The target is a type II toxin-antitoxin system RelE/ParE family toxin from Myxococcia.

Target sequence: MNPDAVEFTTSARVELDETLEYIAARNPDAATRLRVAIGATLATLAAPHPRVDGPTARLSTGIPCRQRFVHPVTLYYDRAPGLVLVLHVWHHAREPIAR

Starting nanobody, numbered sequentially along the chain: QVQLVESGGGLVQPRGSLRLSCAASGFISSILSMSWYRQAPGKEREMVSTILIDDDSTNYSDSVKGRFTISRDNAKNTVYLHMNSLKPEDTAVYYCNALTSYGTPWGQGTQVTVSS

Co-folded model of the target and the binder:
């Protein structure tokens, strides 16, 4: 039962940090709750059993991916053997990045 | 990015207790959760326990619930696994793992042996 590795693209890391800073400036407790929820969601995605993936999606660039909603962001990610790659951490107030 | 070092393994009698430590260093602000895994000879690595760094919420495999406790010391950036009521089936190499925004590094492992 080996867990998958979890990696973030540079875009996803920047988006995570910026979103958390933005929220923390206005409501530090909400930023903490979001970090907790993201961590819990990624741990679930990395777990080998049960294997639970979110719905399929397509980025505006045409790249197929999967998504998982973690209010107020959506995690867009790709799954490969042994790997969950987080492509974007996307706040709903922004223009859509996927369909 | 993040380095993990386990310690505290050793030989212990059945029904005994042991405390493992996992010290984190490097870019520790990137850590979202820390976990203990174990691997017995000839078996796949299996999850033992996980702790979420921001609120200390925990999760345990069924095989260790009620016997093992994961905790952490913020000041030392260290996570512990308190193992009680140890059984021969708990004999394994215990590994620390961190889920971070820069990857999911592993420690080197520490051997726990529960004698008959």
């Amino acid at each position: 039962m080996n867990p998958d590795a979890v990696e973030f693209t540079t875009s996803a890391r920047v988006e995570l940090d910026e979103t958390l800073e933005y929220i923390a400036a206005r409501n530090p407790d909400a930023a903490t709750r979001l970090r907790v929820a993201i961590g819990a969601t990624l741990a679930t995605l990395a777990a080998p059993h049960p294997r639970v993936d979110g719905p399929t999606a397509r980025l505006s660039t045409g790249i197929p991916c999967r998504q998982r909603f973690v209010h107020p962001v959506t995690l867009y990610y790709d799954r490969a053997p042994g790997l969950v790659l987080v492509l974007h951490v996307w706040h709903h107030a922004r223009e859509p990045i996927a369909r | 990015q993040v380095q993990l070092v386990e310690s505290g393994g050793g030989l212990v009698q059945p029904r005994g207790s042991l405390r493992l430590s996992c010290a984190a260093s490097g870019f520790i602000s990137s850590i979202l959760s820390m976990s203990w895994y174990r691997q017995a000879p000839g078996k796949e690595r299996e999850m033992v326990s996980t702790i979420l760094i921001d609120d200390d919420s925990t999760n345990y495999s069924d095989s260790v619930k009620g016997r093992f406790t994961i905790s952490r010391d913020n000041a030392k950036n260290t996570v512990y696994l308190h193992m009680n009521s140890l059984k021969p089936e708990d004999t394994a190499v215990y590994y620390c793992n961190a889920l971070t925004s820069y990857g999911t590094p592993w420690g080197q492992g520490t051997q726990v042996t529960v004698s008959s």

All structures and binding effects described here are computed predictions, not measurements.

Under S101K and G103T, both in CDR3, the predicted affinity falls far below that of the starting design, which stays on as the template for the next mutant. The binder's S101 rests against target F8, and G103 only grazes target V6 and E7, but the mutant has no reliable modelled pose. Lysine brings a positive charge near target R13, and threonine adds bulk where there was no side chain, so either could be responsible.

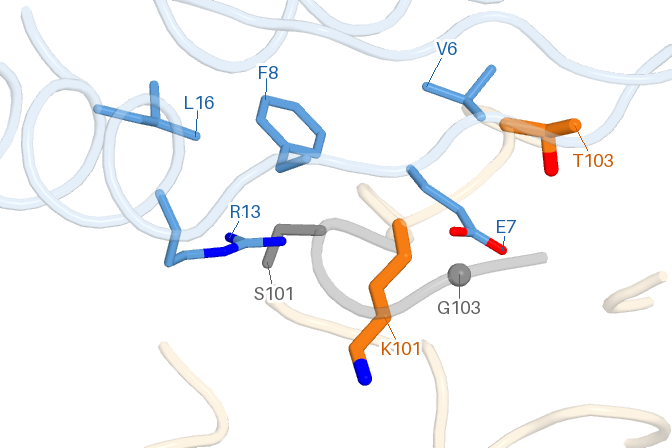
S101K and G103T near target V6, E7, F8, R13 and L16, with old side chains in gray, new ones in orange and target residues in blue. These views use one predicted model apiece and draw its polar contacts as dashes; a bond that most other predictions lack is treated as absent in the text.

S29D, in CDR1, appears beneficial to predicted binding, and this mutant becomes the template. The backbone at binder position 29 hydrogen-bonds to target R35 both before and after, so no new contact explains the gain. The added negative charge may suit the arginine's positive charge at a distance, although no salt bridge is modelled.

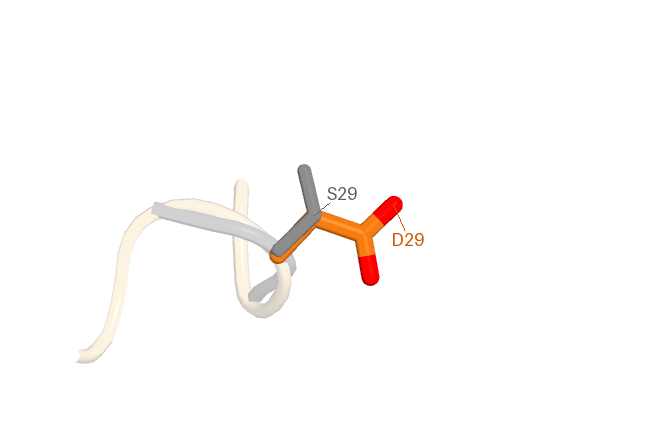
S29D, with no target residue close enough to be drawn.

Once I31Q is introduced in CDR1, the nanobody is expected to be a much weaker binder, and the template is kept. The binder's I31 makes a backbone hydrogen bond to target R35, while the glutamine mutant cannot be placed with confidence. Glutamine has the same backbone atoms, so the effect is probably indirect: the branched, nonpolar isoleucine may support the loop shape that presents them.

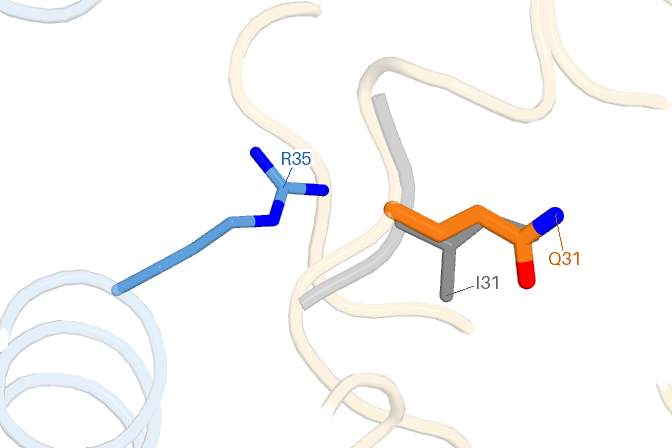
I31Q beside target R35.

The binder with Y102R, in CDR3, is predicted to bind less tightly than the template and is set aside. Its Y102 lies against target R13, and the new arginine keeps that contact but brings like charges close together. An aromatic ring can interact favorably with arginine's positive group, so the loss plausibly comes from exchanging that pairing for repulsion.

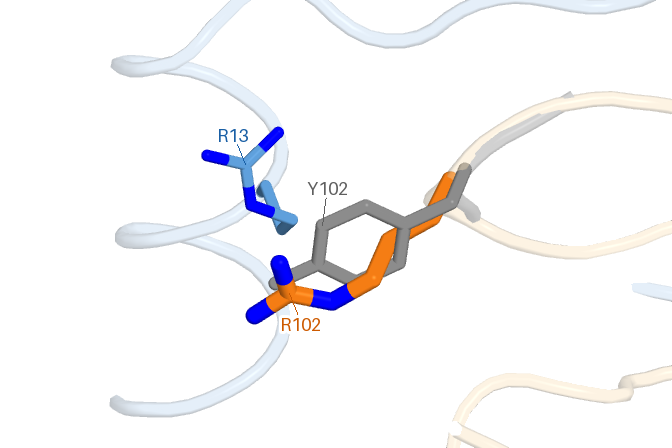
Y102R beside target R13.

Under S101F, the computed affinity moves sharply downward, leaving the template unchanged. The binder's serine touches target F8 and R13, whereas phenylalanine yields no trustworthy pose. Those neighbors might seem inviting for an aromatic residue, but a broad, rigid ring may not fit the space beside them.

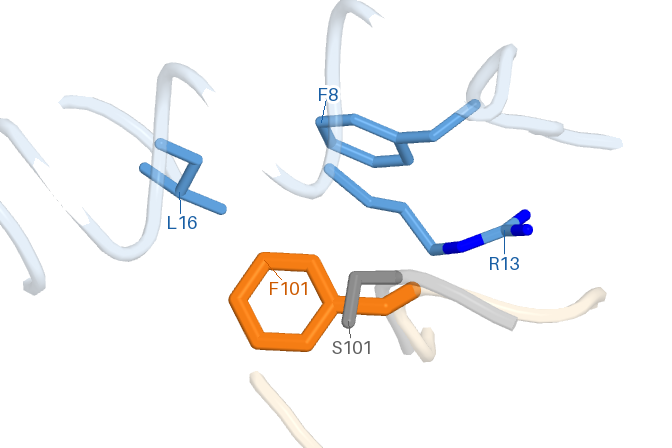
S101F near target F8, R13 and L16.

The combination of D29S and Y102R appears strongly detrimental to predicted binding and is dropped. The template's D29 hydrogen-bonds through its backbone to target R35 and its Y102 meets target R13, but the mutant's placement is uncertain. Each substitution is already known to be unfavorable in the predictions, since one undoes S29D and the other repeats the like-charge pairing. Their costs seem to accumulate.

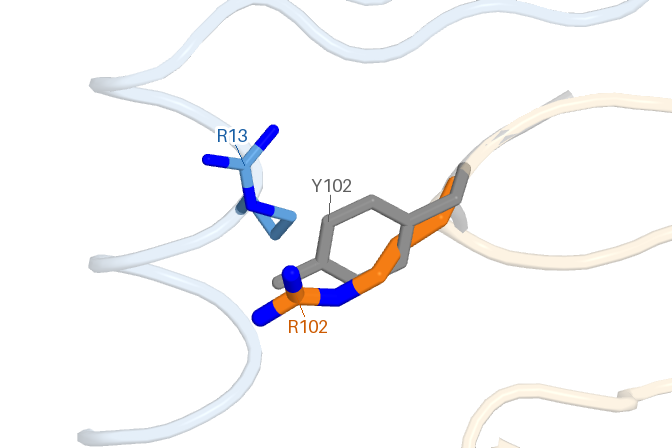
Y102R, from the mutant that also carries D29S, beside target R13.

Once G103F is introduced in CDR3, the nanobody becomes a far weaker binder in the model, so glycine stays. The binder's G103 makes only glancing contact with target V6, and no dependable pose emerges with phenylalanine. Glycine may be needed for its small size or for the backbone angles it permits. Either reading would also fit the earlier mutant containing G103T.

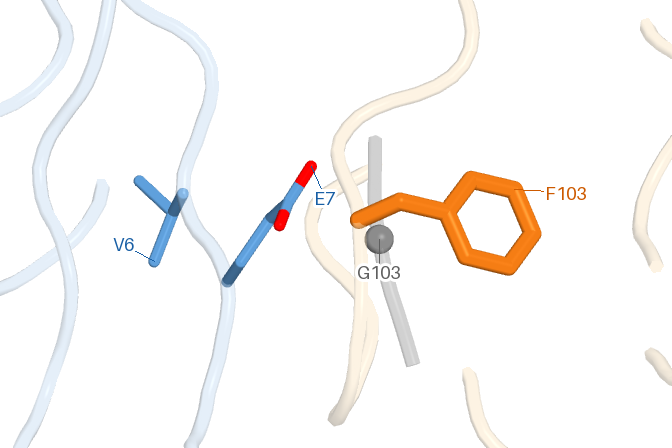
G103F near target V6 and E7.

The binder with I53V in CDR2 and S101L in CDR3 is expected to bind much more tightly than the template, and both substitutions are carried forward. Binder position 53 has no consistent target contact as either isoleucine or valine. L101 keeps the serine's contacts with target F8 and R13 and adds a backbone hydrogen bond to R13. Leucine, nonpolar and more adaptable than a ring, may fill this space in a way phenylalanine cannot. The contacts point toward S101L, but neither substitution is tested alone, so the credit belongs to the pair.

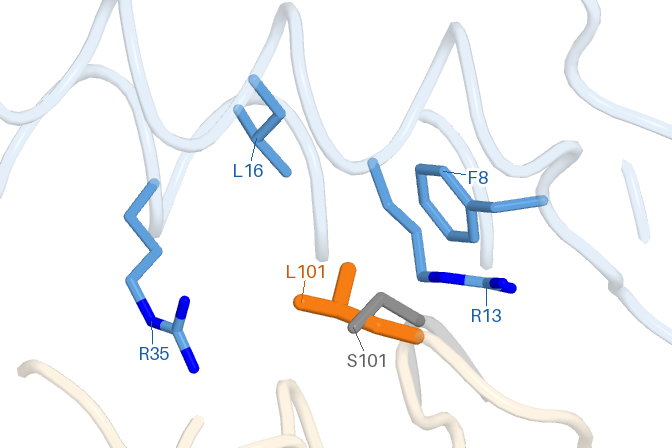
S101L, from the mutant that also carries I53V, near target F8, R13, L16 and R35.

Under S30N in CDR1 and D54N in CDR2, the predicted affinity drops steeply, and neither is kept. In the template, S30 just brushes target R35, while D54 lies against that arginine and forms a salt bridge with it. The mutant has no convincing pose. Neutral asparagine cannot make the salt bridge, but this does not show that the bridge is essential, because S30N could be disturbing CDR1 at the same time.

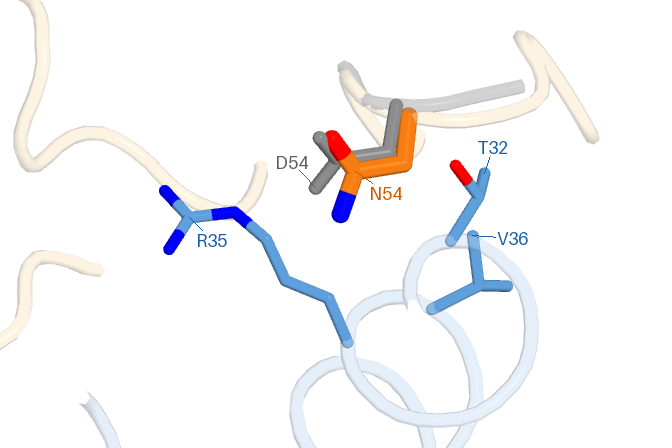
D54N near target T32, R35 and V36, with the mutant laid onto the earlier design's pose.

Together, D29N and L99M appear highly detrimental to computed binding, and the template stands. The binder's D29 has its backbone bond to target R35, and L99 in CDR3 nestles against target V6, L42 and A43. The mutant cannot be positioned reliably. Asparagine removes a charge that seemed helpful, while the longer, unbranched methionine may fit the nonpolar patch less well. Their contributions cannot be separated.

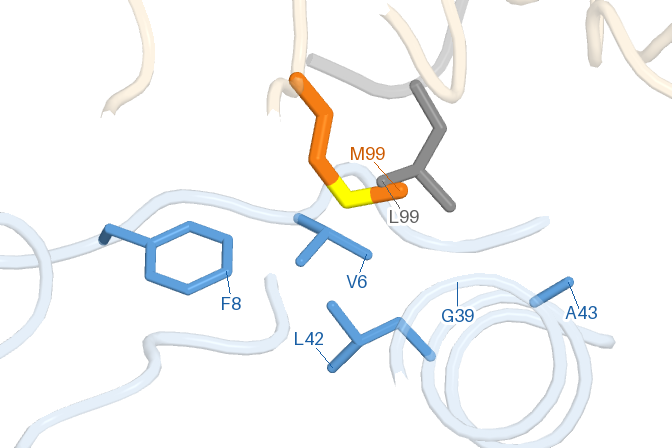
L99M, from the mutant that also carries D29N, near target V6, F8, G39, L42 and A43.

Once T100H is introduced in CDR3, the nanobody is predicted to be a much weaker binder, so threonine is retained. The binder's T100 has only marginal contact with target V6 and F8, yet histidine leaves the pose unresolved. The contacts do not explain so large a loss. Threonine may help shape the loop between L99 and L101, which both engage the target.

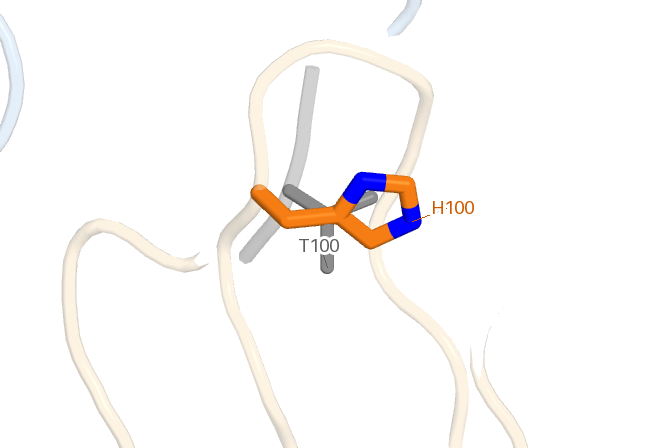
T100H, with no target residue close enough to be drawn.

The binder with L32A, in CDR1, is expected to bind far less tightly than the template and is discarded. Its L32 sits against target R35 and G39, and the alanine mutant has no well-defined pose. Glycine leaves an opening on a helix surface that a partner's side chain can fill. Leucine is probably long enough to do so, while alanine would leave a gap.

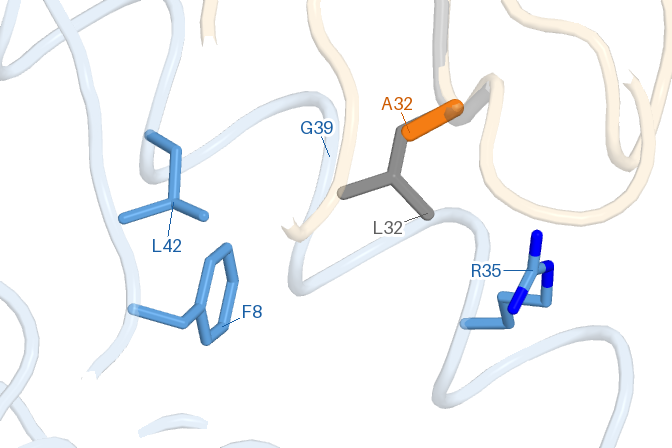
L32A near target F8, R35, G39 and L42, with the mutant laid onto the earlier design's pose.

Under L99I, the predicted affinity hardly moves, and the template keeps its leucine. Isoleucine meets the same target residues, V6, L42 and A43. Elsewhere, the binder's L32 gains contact with target F8, while its T104 no longer rests against target V6. The patch seems to accept either branched, nonpolar side chain, with small adjustments around it.

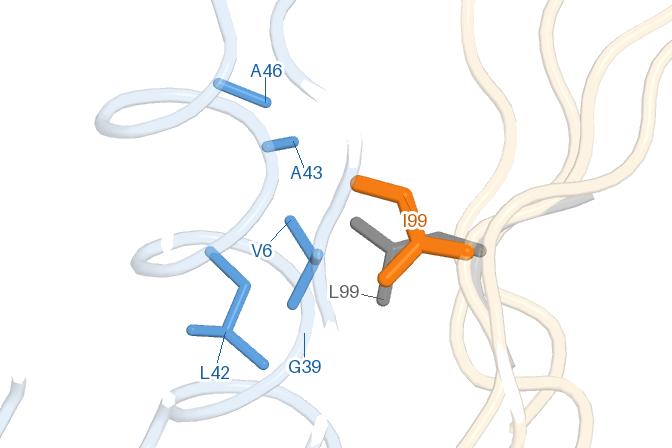
L99I near target V6, G39, L42, A43 and A46.

L101F appears severely detrimental to modelled binding and is not adopted. The binder's L101 contacts target F8 and R13 and hydrogen-bonds to R13 through its backbone, but phenylalanine again gives no credible pose. The ring has now fared badly in place of both serine and leucine, which suggests that shape matters here as well as hydrophobicity.

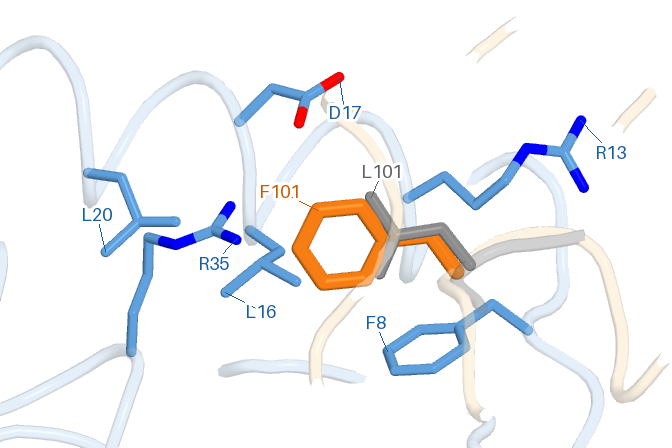
L101F near target F8, R13, L16, D17, L20 and R35.

Once D54P is introduced, the nanobody becomes a tighter binder in the prediction, and this mutant is the new template. The aspartate's contact and salt bridge with target R35 disappear, and proline leans on target T32 instead. The binder's L32 also gains contact with target F8, and its L52 with target V36. Proline may stiffen CDR2 in a shape that fits the helix more closely. The salt bridge is evidently dispensable in this setting, so its loss is an incomplete explanation for the earlier S30N and D54N result.

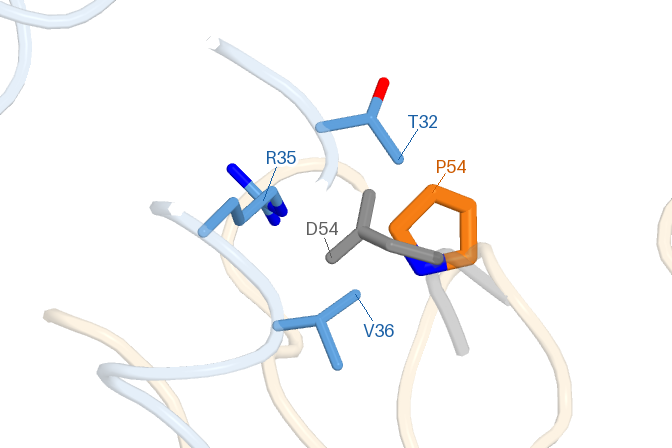
D54P near target T32, R35 and V36.

The binder with S57D, in CDR2, is predicted to bind less tightly than the template, so serine remains. Both residues only skim target V36, and the contacts offer no clear explanation. A charge next to a nonpolar valine, and near the binder's own D55 and D56, may be unfavorable.

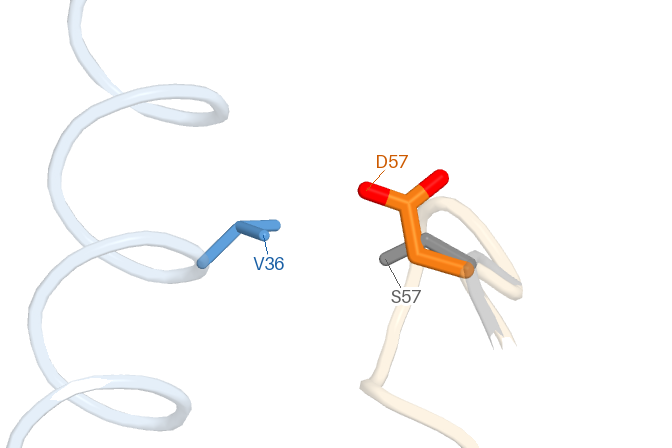
S57D near target V36.

Under Y102W, the computed affinity stays about the same, and tyrosine is kept. Tryptophan lies against target R13 just as tyrosine does. Set beside the loss with arginine, this suggests that an aromatic face suits the position, while a larger ring system adds little.

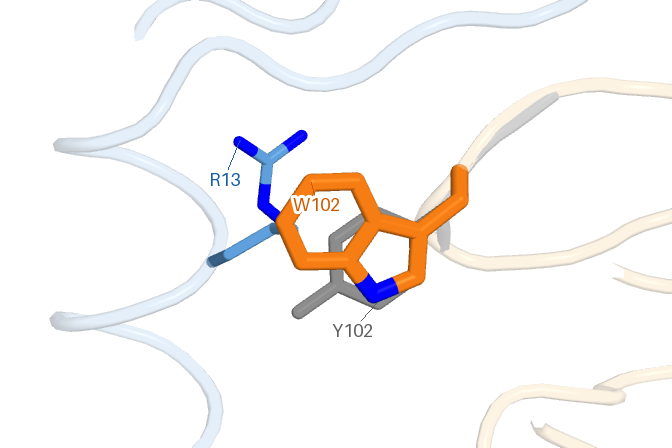
Y102W beside target R13.

D55Y, in CDR2, appears detrimental to predicted binding and is left out. The binder's D55 touches target V36, and tyrosine extends that reach to target T32 and R33. However, the binder's L32 loses contact with target F8, and its L101 no longer lies against target R13. The bulky ring may shift the nanobody, gaining surface locally at the expense of more useful contacts elsewhere.

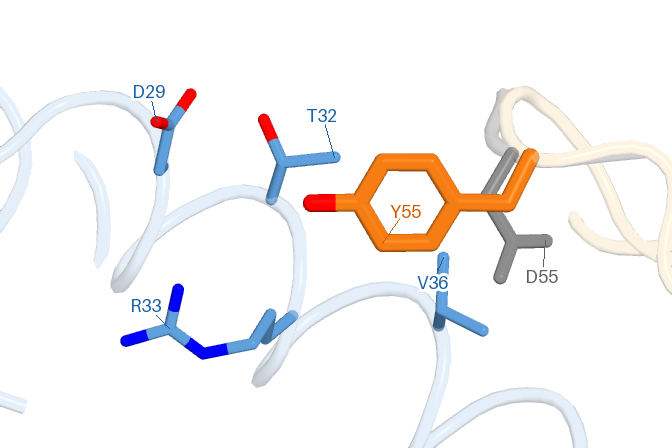
D55Y near the target's D29, T32, R33 and V36.

The best design overall carries S29D, I53V, D54P and S101L. It has a confidently modelled interface and is predicted to bind far more tightly than the starting nanobody.

Final sequence: QVQLVESGGGLVQPRGSLRLSCAASGFIDSILSMSWYRQAPGKEREMVSTILVPDDSTNYSDSVKGRFTISRDNAKNTVYLHMNSLKPEDTAVYYCNALTLYGTPWGQGTQVTVSS

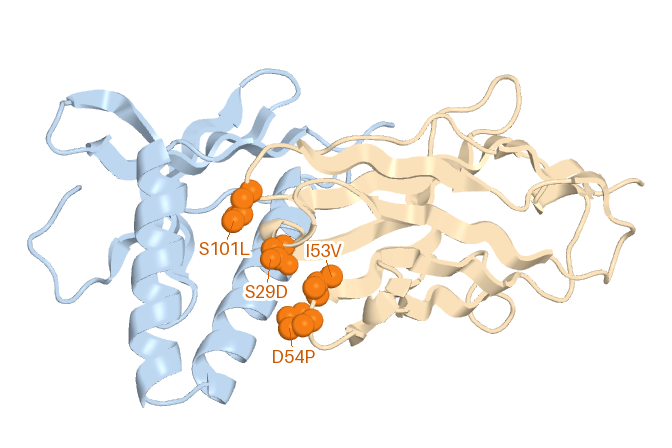
The whole final complex, with the target in pale blue, the binder in pale orange and the side chains that differ from the start as orange spheres.

The predictions favor a binder that covers the target's N-terminal segment and neighboring helices with well-fitted, largely nonpolar side chains and backbone hydrogen bonds. In CDR3, they favor leucine or isoleucine at 99 against target V6, L42 and A43, leucine at 101 against target F8 and R13 (seen together with V53), and tyrosine or tryptophan at 102 against target R13. T100 and G103 are best preserved despite their slight contacts. The binder's T104 hydrogen-bonds to the backbone of target V6, while framework residues Y37 and W106 meet target P3, and E44 and R45 hold target M1, although none of these is varied.

Along the helix running through target T32 to A43, the predictions favor aspartate at binder position 29 and isoleucine at 31, both bonding to target R35 through their backbones, and leucine at 32 against target F8, R35 and G39. In CDR2, proline is preferred at 54 against target T32, with L52 covering target V36 and A40 and D55 touching V36.

The predictions disfavor a positive charge at binder position 102, aromatic rings at 55, 101 or 103, histidine at 100, glutamine at 31, aspartate at 57 and shortening L32 to alanine. On this target, they reward a close overall fit more than any extra contact or salt bridge at a single position.